# A nanobody against the sulfur carrier subunit of molybdopterin synthase

The starting design was a 122-residue nanobody that sat across helices and neighbouring loops of the molybdopterin synthase sulfur carrier subunit from Gammaproteobacteria. All structures and binding outcomes here were computed, and none was measured in an assay.

Target sequence: MTVKIVFFANLREALGVDSVDLQVSGSSSVSTLISQLAKRYSSEWLELLTAENIRIAVNHEMINEDAVVVDGDEVAFFPPVTGG

Starting nanobody: QVQLQESGGGLVQAGGSLRLSCAASGNFRGLILMGWYRQAPGKERELVAGILLDGDLLYADSVKGRFTISRDNAKNTVYLQMNSLKPEDTAVYYCAVRVLPGYDPSSRSVYWGQGTQVTVSS

Predicted starting complex, target first:
Amino acid sequence: MTVKIVFFANLREALGVDSVDLQVSGSSSVSTLISQLAKRYSSEWLELLTAENIRIAVNHEMINEDAVVVDGDEVAFFPPVTGG
Amino acid sequence: QVQLQESGGGLVQAGGSLRLSCAASGNFRGLILMGWYRQAPGKERELVAGILLDGDLLYADSVKGRFTISRDNAKNTVYLQMNSLKPEDTAVYYCAVRVLPGYDPSSRSVYWGQGTQVTVSS
């Protein structure tokens, strides 16, 4: 299973990439994907992607609870809105 | 909401051992990591050890082979066994829980305990 992980705004600069493809076994959840990213890359990724007010979308739909992801899904991370 | 209660810190001689515990209570969504951070005076808070959602463990390089993190799922409690302690391990140790970020303004994506002092004398 391959999921495309996309980063927006200053997350791209903080992480040094716009997107990554993540391969995982079987069906998964967004929380599992974050755990896998932390293990594959670093604990800095964990901290950036779970910082306060990070927003997450699956296939362009914002989630407020954990969500199941399947092969070919896109998971996007948005940084906190500044100036608010 | 999540509450964290730490215990087990104290003063110990170099080469000694301590065991920290952290009991978590409350509702949280999308658990990602449960573990320990530490902050020495004048330094930034750093991850010491964590248990990821799938059970995989993370350790800081400075503690590998000396510290062991474990979890009792029935009690929702994590433990940090700290062996072969060095003066450089002196810090306030914080239990932490990282969860899936969400829209709920009353919820957080990171929860912290109050901290417990560990002091290692030479």

Numbering is sequential along each chain, not by an antibody scheme. On the helical side, binder Ile32, Leu33, Leu52 and Leu53 covered target Ser31, Thr32, Ile34, Ser35, Lys39 and Leu46. Binder Asp56 formed a salt bridge with target Lys39, while binder Tyr37 and Arg98 hydrogen-bonded to target Glu47 and Thr50, respectively. CDR3 spread over the target segments Thr50 to Ile56 and Asn64 to Asp66.

## CDR3 and the adjoining CDR1

Step 1 combined p.Gly102Ser and p.Ser109Tyr, and the binder was predicted to grip far more loosely than the starting design. Binder Ser102 gained a hydrogen bond to the target Asn64 backbone. Tyr109, however, merely rested against target Ala51 and Glu52, where serine had bonded to the backbone from Thr50 to Glu52. That loss plausibly outweighed the gain, and the pair was dropped.

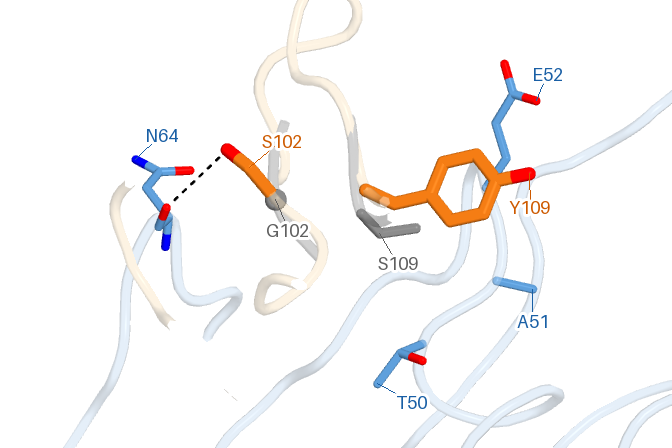
Binder p.Ser109Tyr and p.Gly102Ser near target Thr50, Ala51, Glu52 and Asn64, with old side chains gray, new ones orange and target residues blue. Only one of the repeated predictions is pictured each time, with dashes for its possible hydrogen bonds; the text counts only contacts that most of the models share.

In step 2, the p.Tyr103Asn variant's predicted affinity was maintained. Asparagine preserved the contacts with target Arg55 and Asn64 and added a hydrogen bond to the arginine, while binder Arg108 gained a salt bridge to target Glu52. These polar additions brought no clear benefit, so tyrosine stayed.

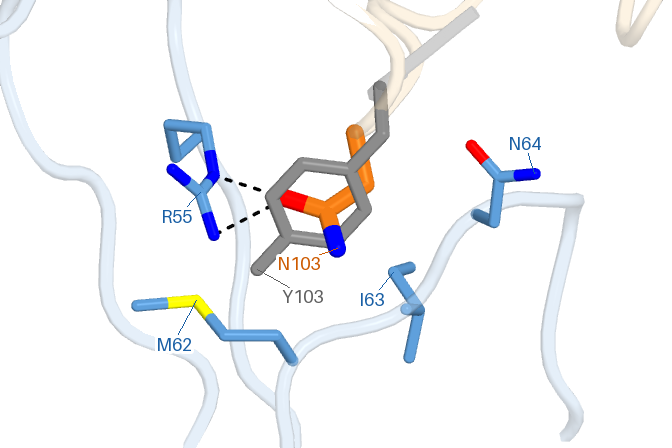
Binder p.Tyr103Asn beside target Arg55, Met62, Ile63 and Asn64.

In step 3, p.Ile32Asn with p.Pro101Glu seemed to diminish modelled affinity severely and was discarded. Isoleucine had lain against target Ser31 and Ile34, and proline against target Thr50, Ile54 and Ile56. The variant could not be placed reliably, so its contacts are unknown, though polar replacements may have suited these largely greasy patches poorly.

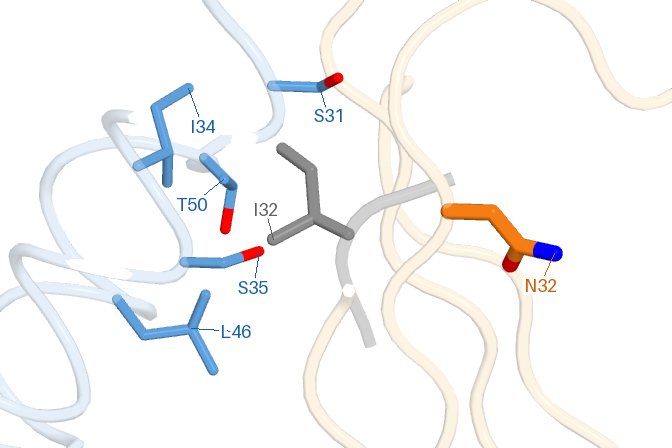
Binder p.Ile32Asn, laid onto the earlier design's pose, near target Ser31 and Ile34.

Once p.Leu100Val was made in step 4, the binder was predicted to grip more tightly, and it became the running best. Valine kept target Val30 and Asp66 but exchanged target Ile56 and Glu65 for Ser31. The shorter, branched side chain probably fitted more comfortably, even though the backbone of binder Ser109 lost its hydrogen bond to target Glu52.

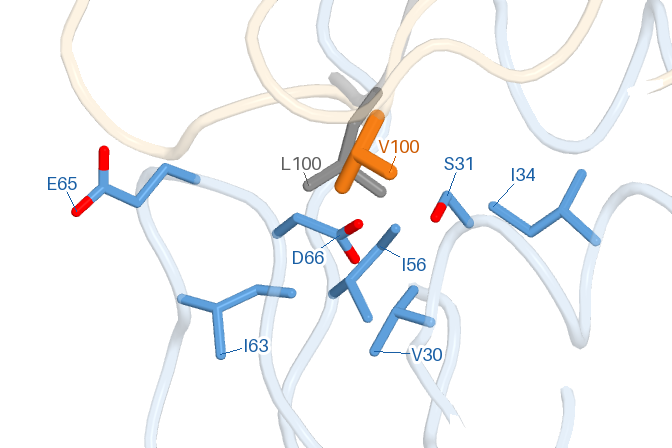
Binder p.Leu100Val among target Val30, Ser31, Ile56, Glu65 and Asp66.

## CDR2 on the helical face

In step 5, the variant carrying p.Leu52His and p.Tyr103Asp roughly matched the running best in computed affinity and was not kept. Histidine retained leucine's neighbours and added a hydrogen bond to target Ser35. Aspartate held target Asn64 but gave up the ring's contacts with target Arg55 and Met62, so gains and losses may have cancelled.

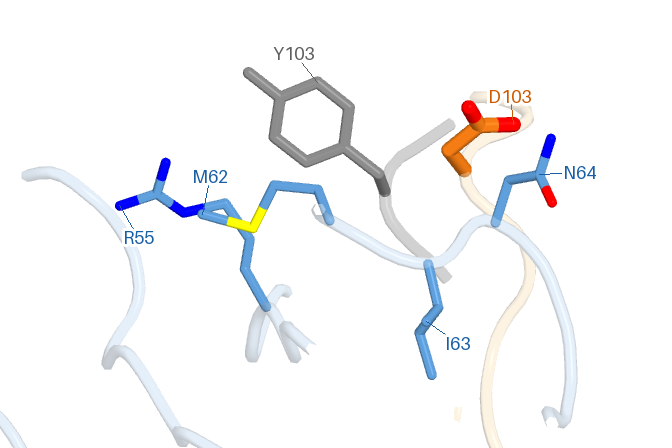
Binder p.Tyr103Asp beside target Arg55, Met62, Ile63 and Asn64.

In step 6, p.Leu52Pro with p.Leu53Arg appeared to diminish predicted affinity and was set aside. Arginine reached target Asp66 for a salt bridge and hydrogen-bonded to target Ser29 and Ser31. Proline only grazed target Ser35 and lost Lys39, while binder Pro101 left target Thr50 and Ile56. The new polar bonds apparently could not repay the lost packing.

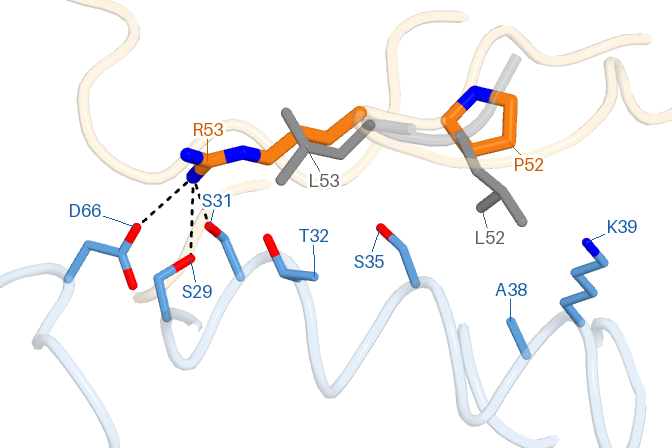
Binder p.Leu53Arg and p.Leu52Pro near target Ser29, Ser31, Ser35, Lys39 and Asp66.

## CDR1 and the target's loops

With p.Ile32Val and p.Gly102Ser in step 7, the binder was expected to hold on more tightly, and both were carried forward. Valine kept target Ser31, Ile34 and Ser35 and added Thr50. Serine settled against target Asn64 and bonded to its backbone, where glycine had only brushed the surface. Either a better fit at the helices or the added hydroxyl could have been responsible.

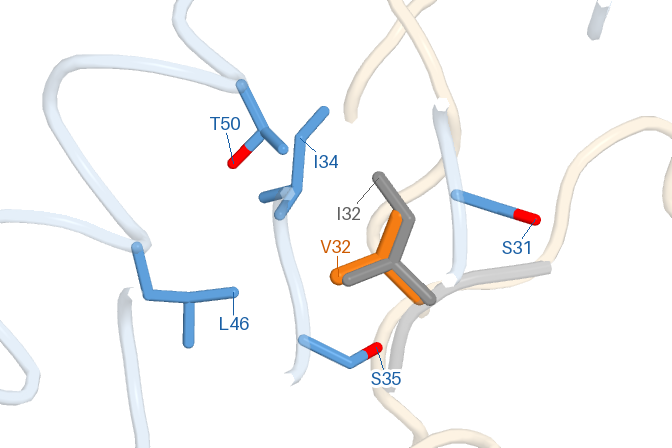
Binder p.Ile32Val among target Ser31, Ile34, Ser35 and Thr50.

In step 8, the predicted affinity of the variant with p.Gly30Asn and p.Val32Ile decreased, so neither was kept. Asparagine engaged target Glu65 and Asp66, where glycine had offered little. The restored isoleucine lost target Ser35 and Thr50, which hinted that valine was the better size, although the accompanying mutation clouded the comparison.

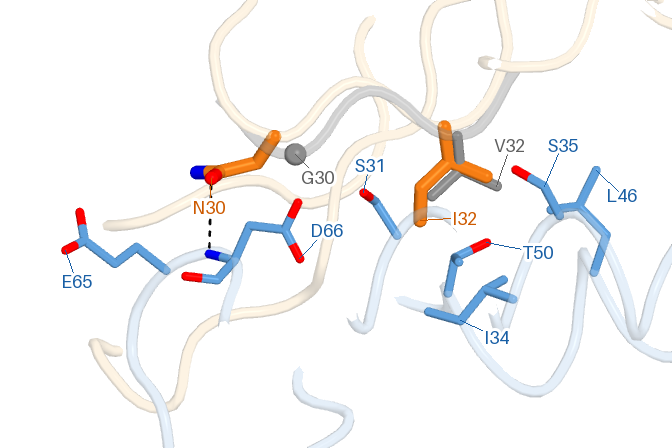
Binder p.Val32Ile and p.Gly30Asn near target Ser35, Thr50, Glu65 and Asp66.

In step 9, p.Leu31Ile with p.Val110Ile seemed to leave computed affinity intact, and the running best stood. Binder residue 31 only skimmed target Ser31 in either form. Binder Ile110 kept its backbone hydrogen bond to target Glu52 and added some packing there, but binder Ser109 lost its bonds to target Thr50 and Ala51.

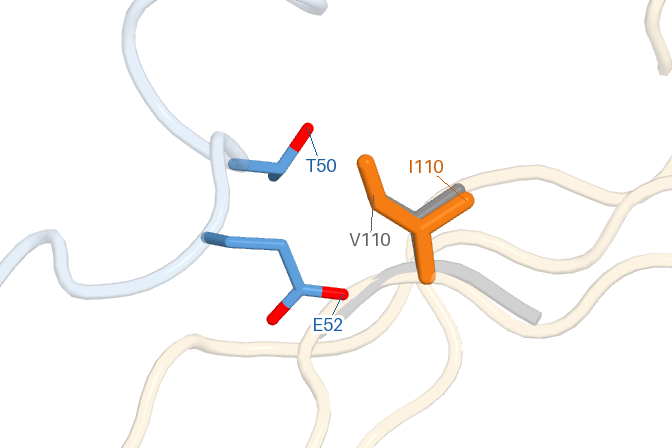
Binder p.Val110Ile beside target Thr50 and Glu52.

Once p.Pro101Val and p.Ser109His were made in step 10, the modelled grip was far looser, and both were dropped. Valine largely lost proline's seat on target Thr50, Ile54 and Ile56. Histidine lay along the target loop and bonded to its backbone at Ile54, but did not reproduce serine's side-chain bonds. Losing either proline's rigidity or serine's close polar fit could have been costly.

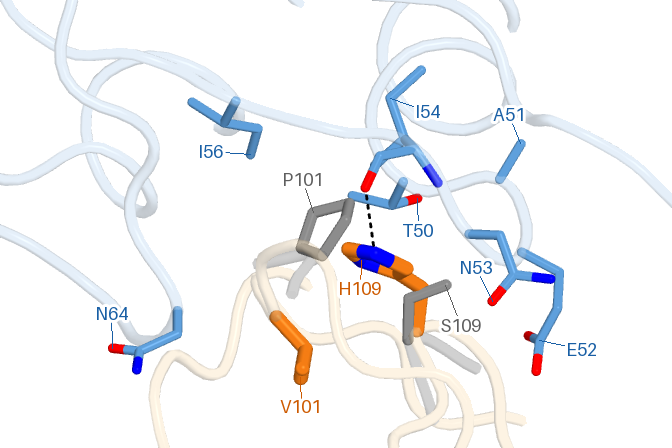
Binder p.Ser109His and p.Pro101Val near target Thr50, Glu52, Ile54 and Ile56.

## Around target Leu46

In step 11, the variant with p.Leu33Asp and p.Tyr103Phe fell in predicted affinity and was not retained. Aspartate still touched target Leu46, probably an unfavourable neighbour for a charge, and binder Tyr37 lost its hold on target Glu47. Phenylalanine kept target Arg55 and Asn64 but lost Met62 and Ile63, so it may have shared the blame.

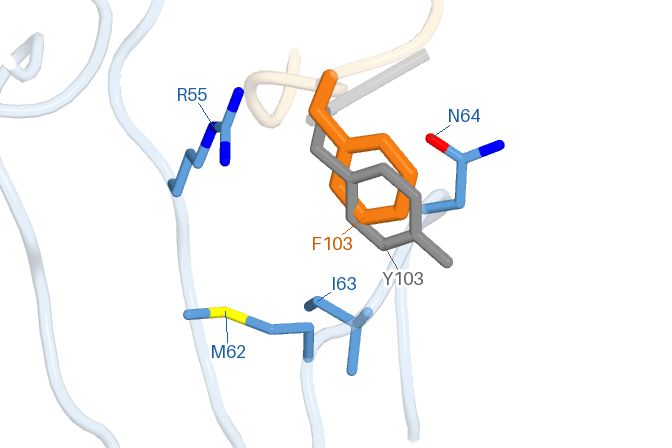
Binder p.Tyr103Phe beside target Arg55, Met62, Ile63 and Asn64.

In step 12, p.Phe28Met with p.Leu33Phe seemed to enhance modelled affinity, giving a new running best. Binder residue 28 had no consistent target contact before or after. Phe33 met target Leu46 as leucine had, and binder Leu52 now also reached target Ala38 and Leu46. A better-filled hydrophobic patch was a plausible cause, though an indirect effect of methionine could not be excluded.

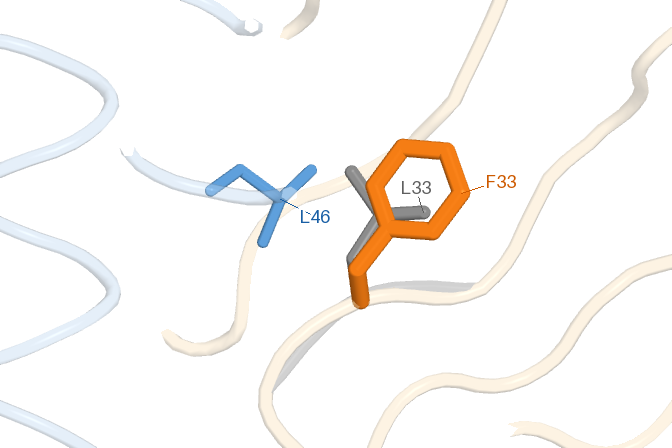
Binder p.Leu33Phe beside target Leu46.

## CDR3 along target Asn64 to Asp66

With p.Val100Arg and p.Val110Tyr in step 13, the binder was predicted to grip far more loosely, and both valines stayed. Arginine touched more of the target and formed a salt bridge with its Asp66, while tyrosine leaned on target Glu52 without valine's backbone hydrogen bond. Binder Val32 lost target Thr50 and binder Leu52 lost target Leu46, suggesting that the added bulk disturbed the wider fit.

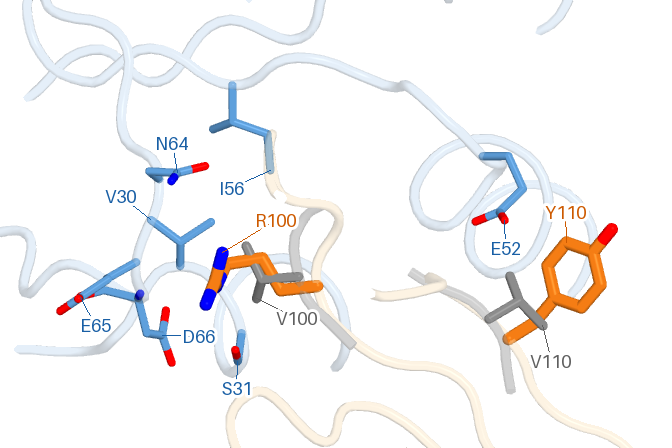
Binder p.Val100Arg and p.Val110Tyr near target Val30, Glu52, Ile56 and Asp66.

In step 14, the computed affinity of the variant with p.Arg29His and p.Ser102Asn held steady, and neither was adopted. Binder residue 29 remained at the fringe, near target Glu65. Asparagine reproduced serine's hydrogen bond to the target Asn64 backbone, so either donor apparently served.

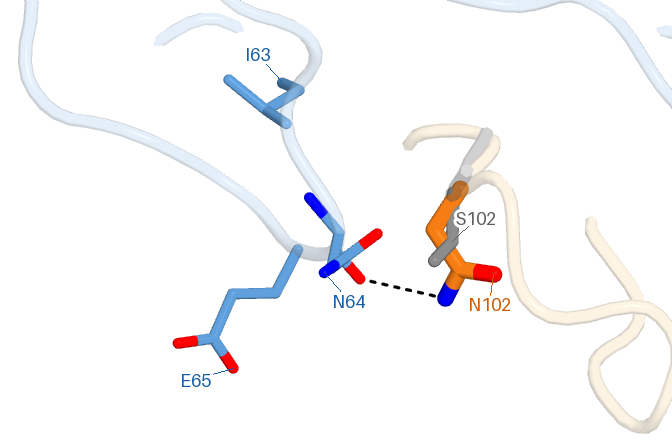
Binder p.Ser102Asn beside target Ile63, Asn64 and Glu65.

In step 15, p.Asp56Ala with p.Ser102Ala appeared to cut predicted affinity sharply and was rejected. Binder Ala56 still touched target Lys39 but could not form the salt bridge, and binder Ala102 had no hydroxyl for the target Asn64 backbone. At least one of these polar links probably mattered greatly, but their contributions could not be separated.

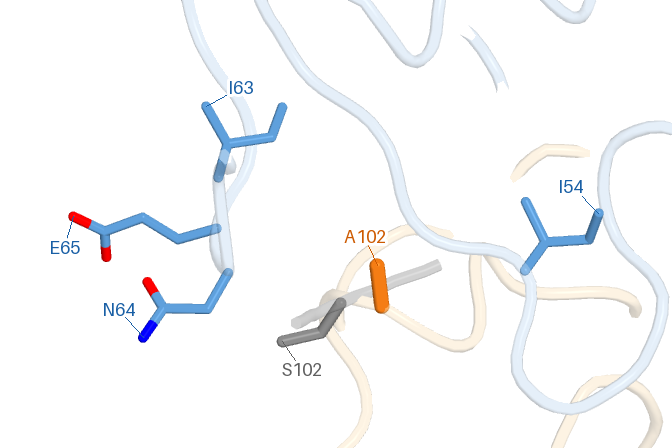
Binder p.Ser102Ala near target Ile54, Ile63, Asn64 and Glu65.

## CDR2 and the surface around target Thr50

Once p.Leu53Ser was made in step 16, the binder was expected to grip about as tightly as the running best, which stayed in place. Serine traded leucine's contacts with target Ser31 and Thr32 for hydrogen bonding to target Ser35. This hydroxyl-rich stretch of helix seemed to accept either kind of partner.

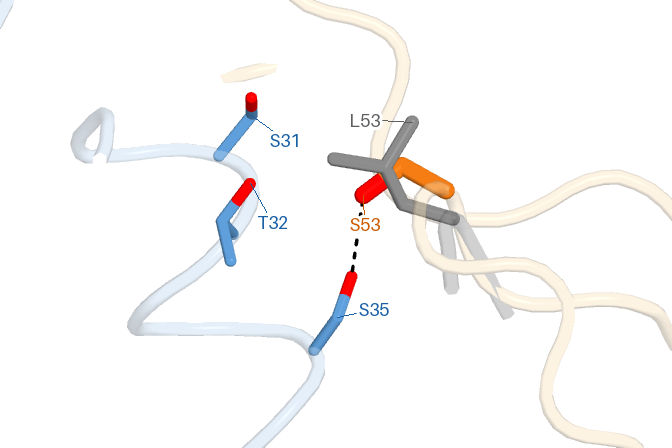
Binder p.Leu53Ser beside target Ser31, Thr32 and Ser35.

In step 17, the variant with p.Leu52Met and p.Ser109Phe declined in modelled affinity and was discarded. Methionine lost target Ala38 and Lys39. Phenylalanine spread from target Thr50 to Ile54 without serine's side-chain hydrogen bonds, and binder Pro101 lost target Thr50, Ile54 and Ile56, perhaps crowded out by the ring.

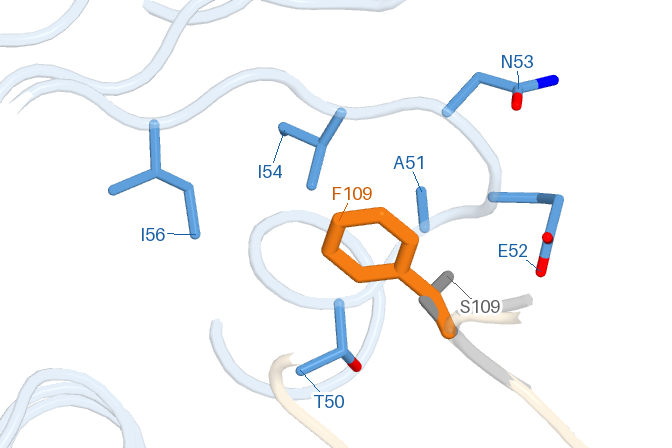
Binder p.Ser109Phe near target Thr50 through Ile54 and Ile56.

In step 18, p.Leu53Val with p.Arg98Phe seemed to leave predicted affinity intact and was not carried forward. Valine kept target Ser31 but lost Thr32. Phenylalanine still covered target Leu46 and Thr50, without arginine's hydrogen bond or its contact with target Glu47, suggesting that packing was the main job at this position.

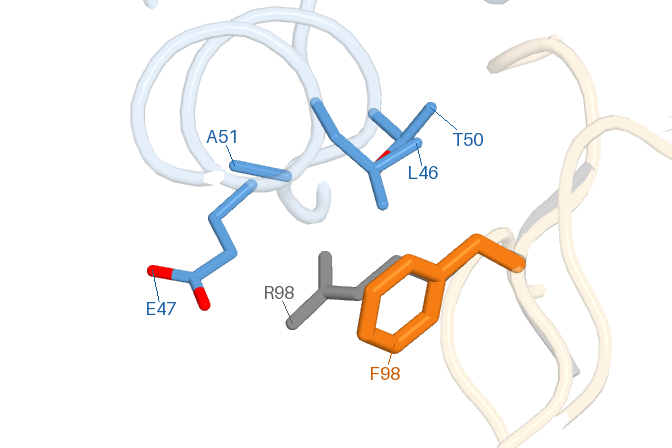
Binder p.Arg98Phe beside target Leu46, Glu47, Thr50 and Ala51.

With p.Leu58Ile in step 19, the computed grip was about as tight as before, and leucine stayed. It had only glanced off target Ser43 and Leu46, whereas isoleucine rested on target Ser43, a change probably too peripheral to matter.

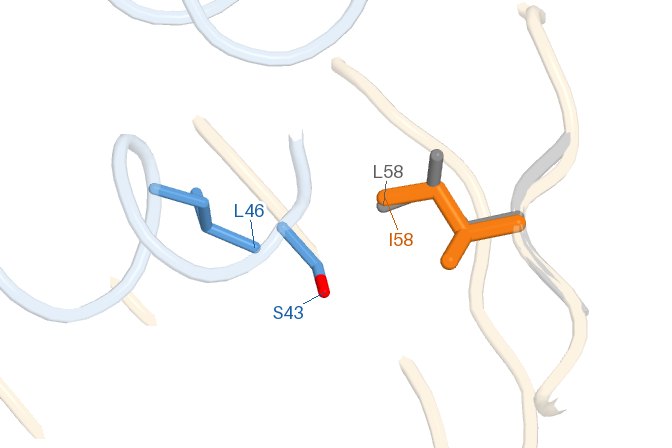
Binder p.Leu58Ile beside target Ser43 and Leu46.

## The whole interface

The best design overall came from step 12 and carried p.Phe28Met, p.Ile32Val, p.Leu33Phe, p.Leu100Val and p.Gly102Ser. It was predicted to bind far better than the start, with a confidently modelled interface.

Final nanobody: QVQLQESGGGLVQAGGSLRLSCAASGNMRGLVFMGWYRQAPGKERELVAGILLDGDLLYADSVKGRFTISRDNAKNTVYLQMNSLKPEDTAVYYCAVRVVPSYDPSSRSVYWGQGTQVTVSS

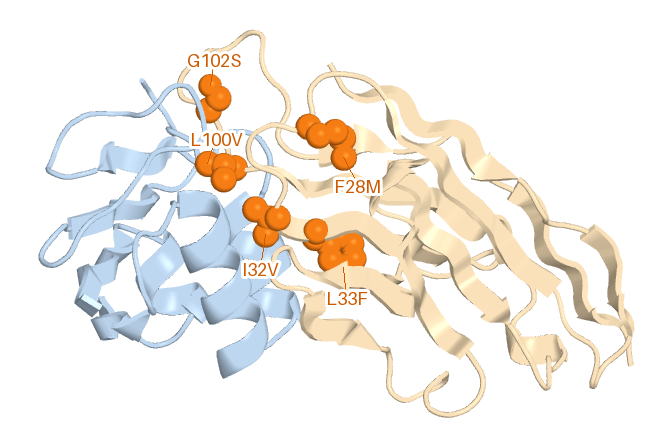
The final complex, with the target pale blue, the binder pale orange and side chains that differ from the start as orange spheres.

On the helical face, the predictions favoured well-sized hydrophobic residues: binder Val32 against target Ile34 and Thr50, and binder Phe33 and Leu52 around target Leu46, flanked by acidic binder Asp56 at target Lys39. In CDR3 they favoured compact Val100 beside target Val30, Pro101 on target Ile54 and Ile56, and small hydrogen-bond donors facing the target backbone. These were serine or asparagine at binder position 102 for target Asn64, and serine at 109 for target Thr50 to Glu52. Binder positions 53, 58, 98 and 103 tolerated some variety.

The warnings all came from paired mutations and are therefore less certain. The predictions disfavoured designs with polar or charged residues at binder positions 32, 33 or 101, proline at 52, rings at 109, bulky residues at 100 and 110, or alanines at 56 and 102. A new salt bridge did not rescue a variant that had lost established packing.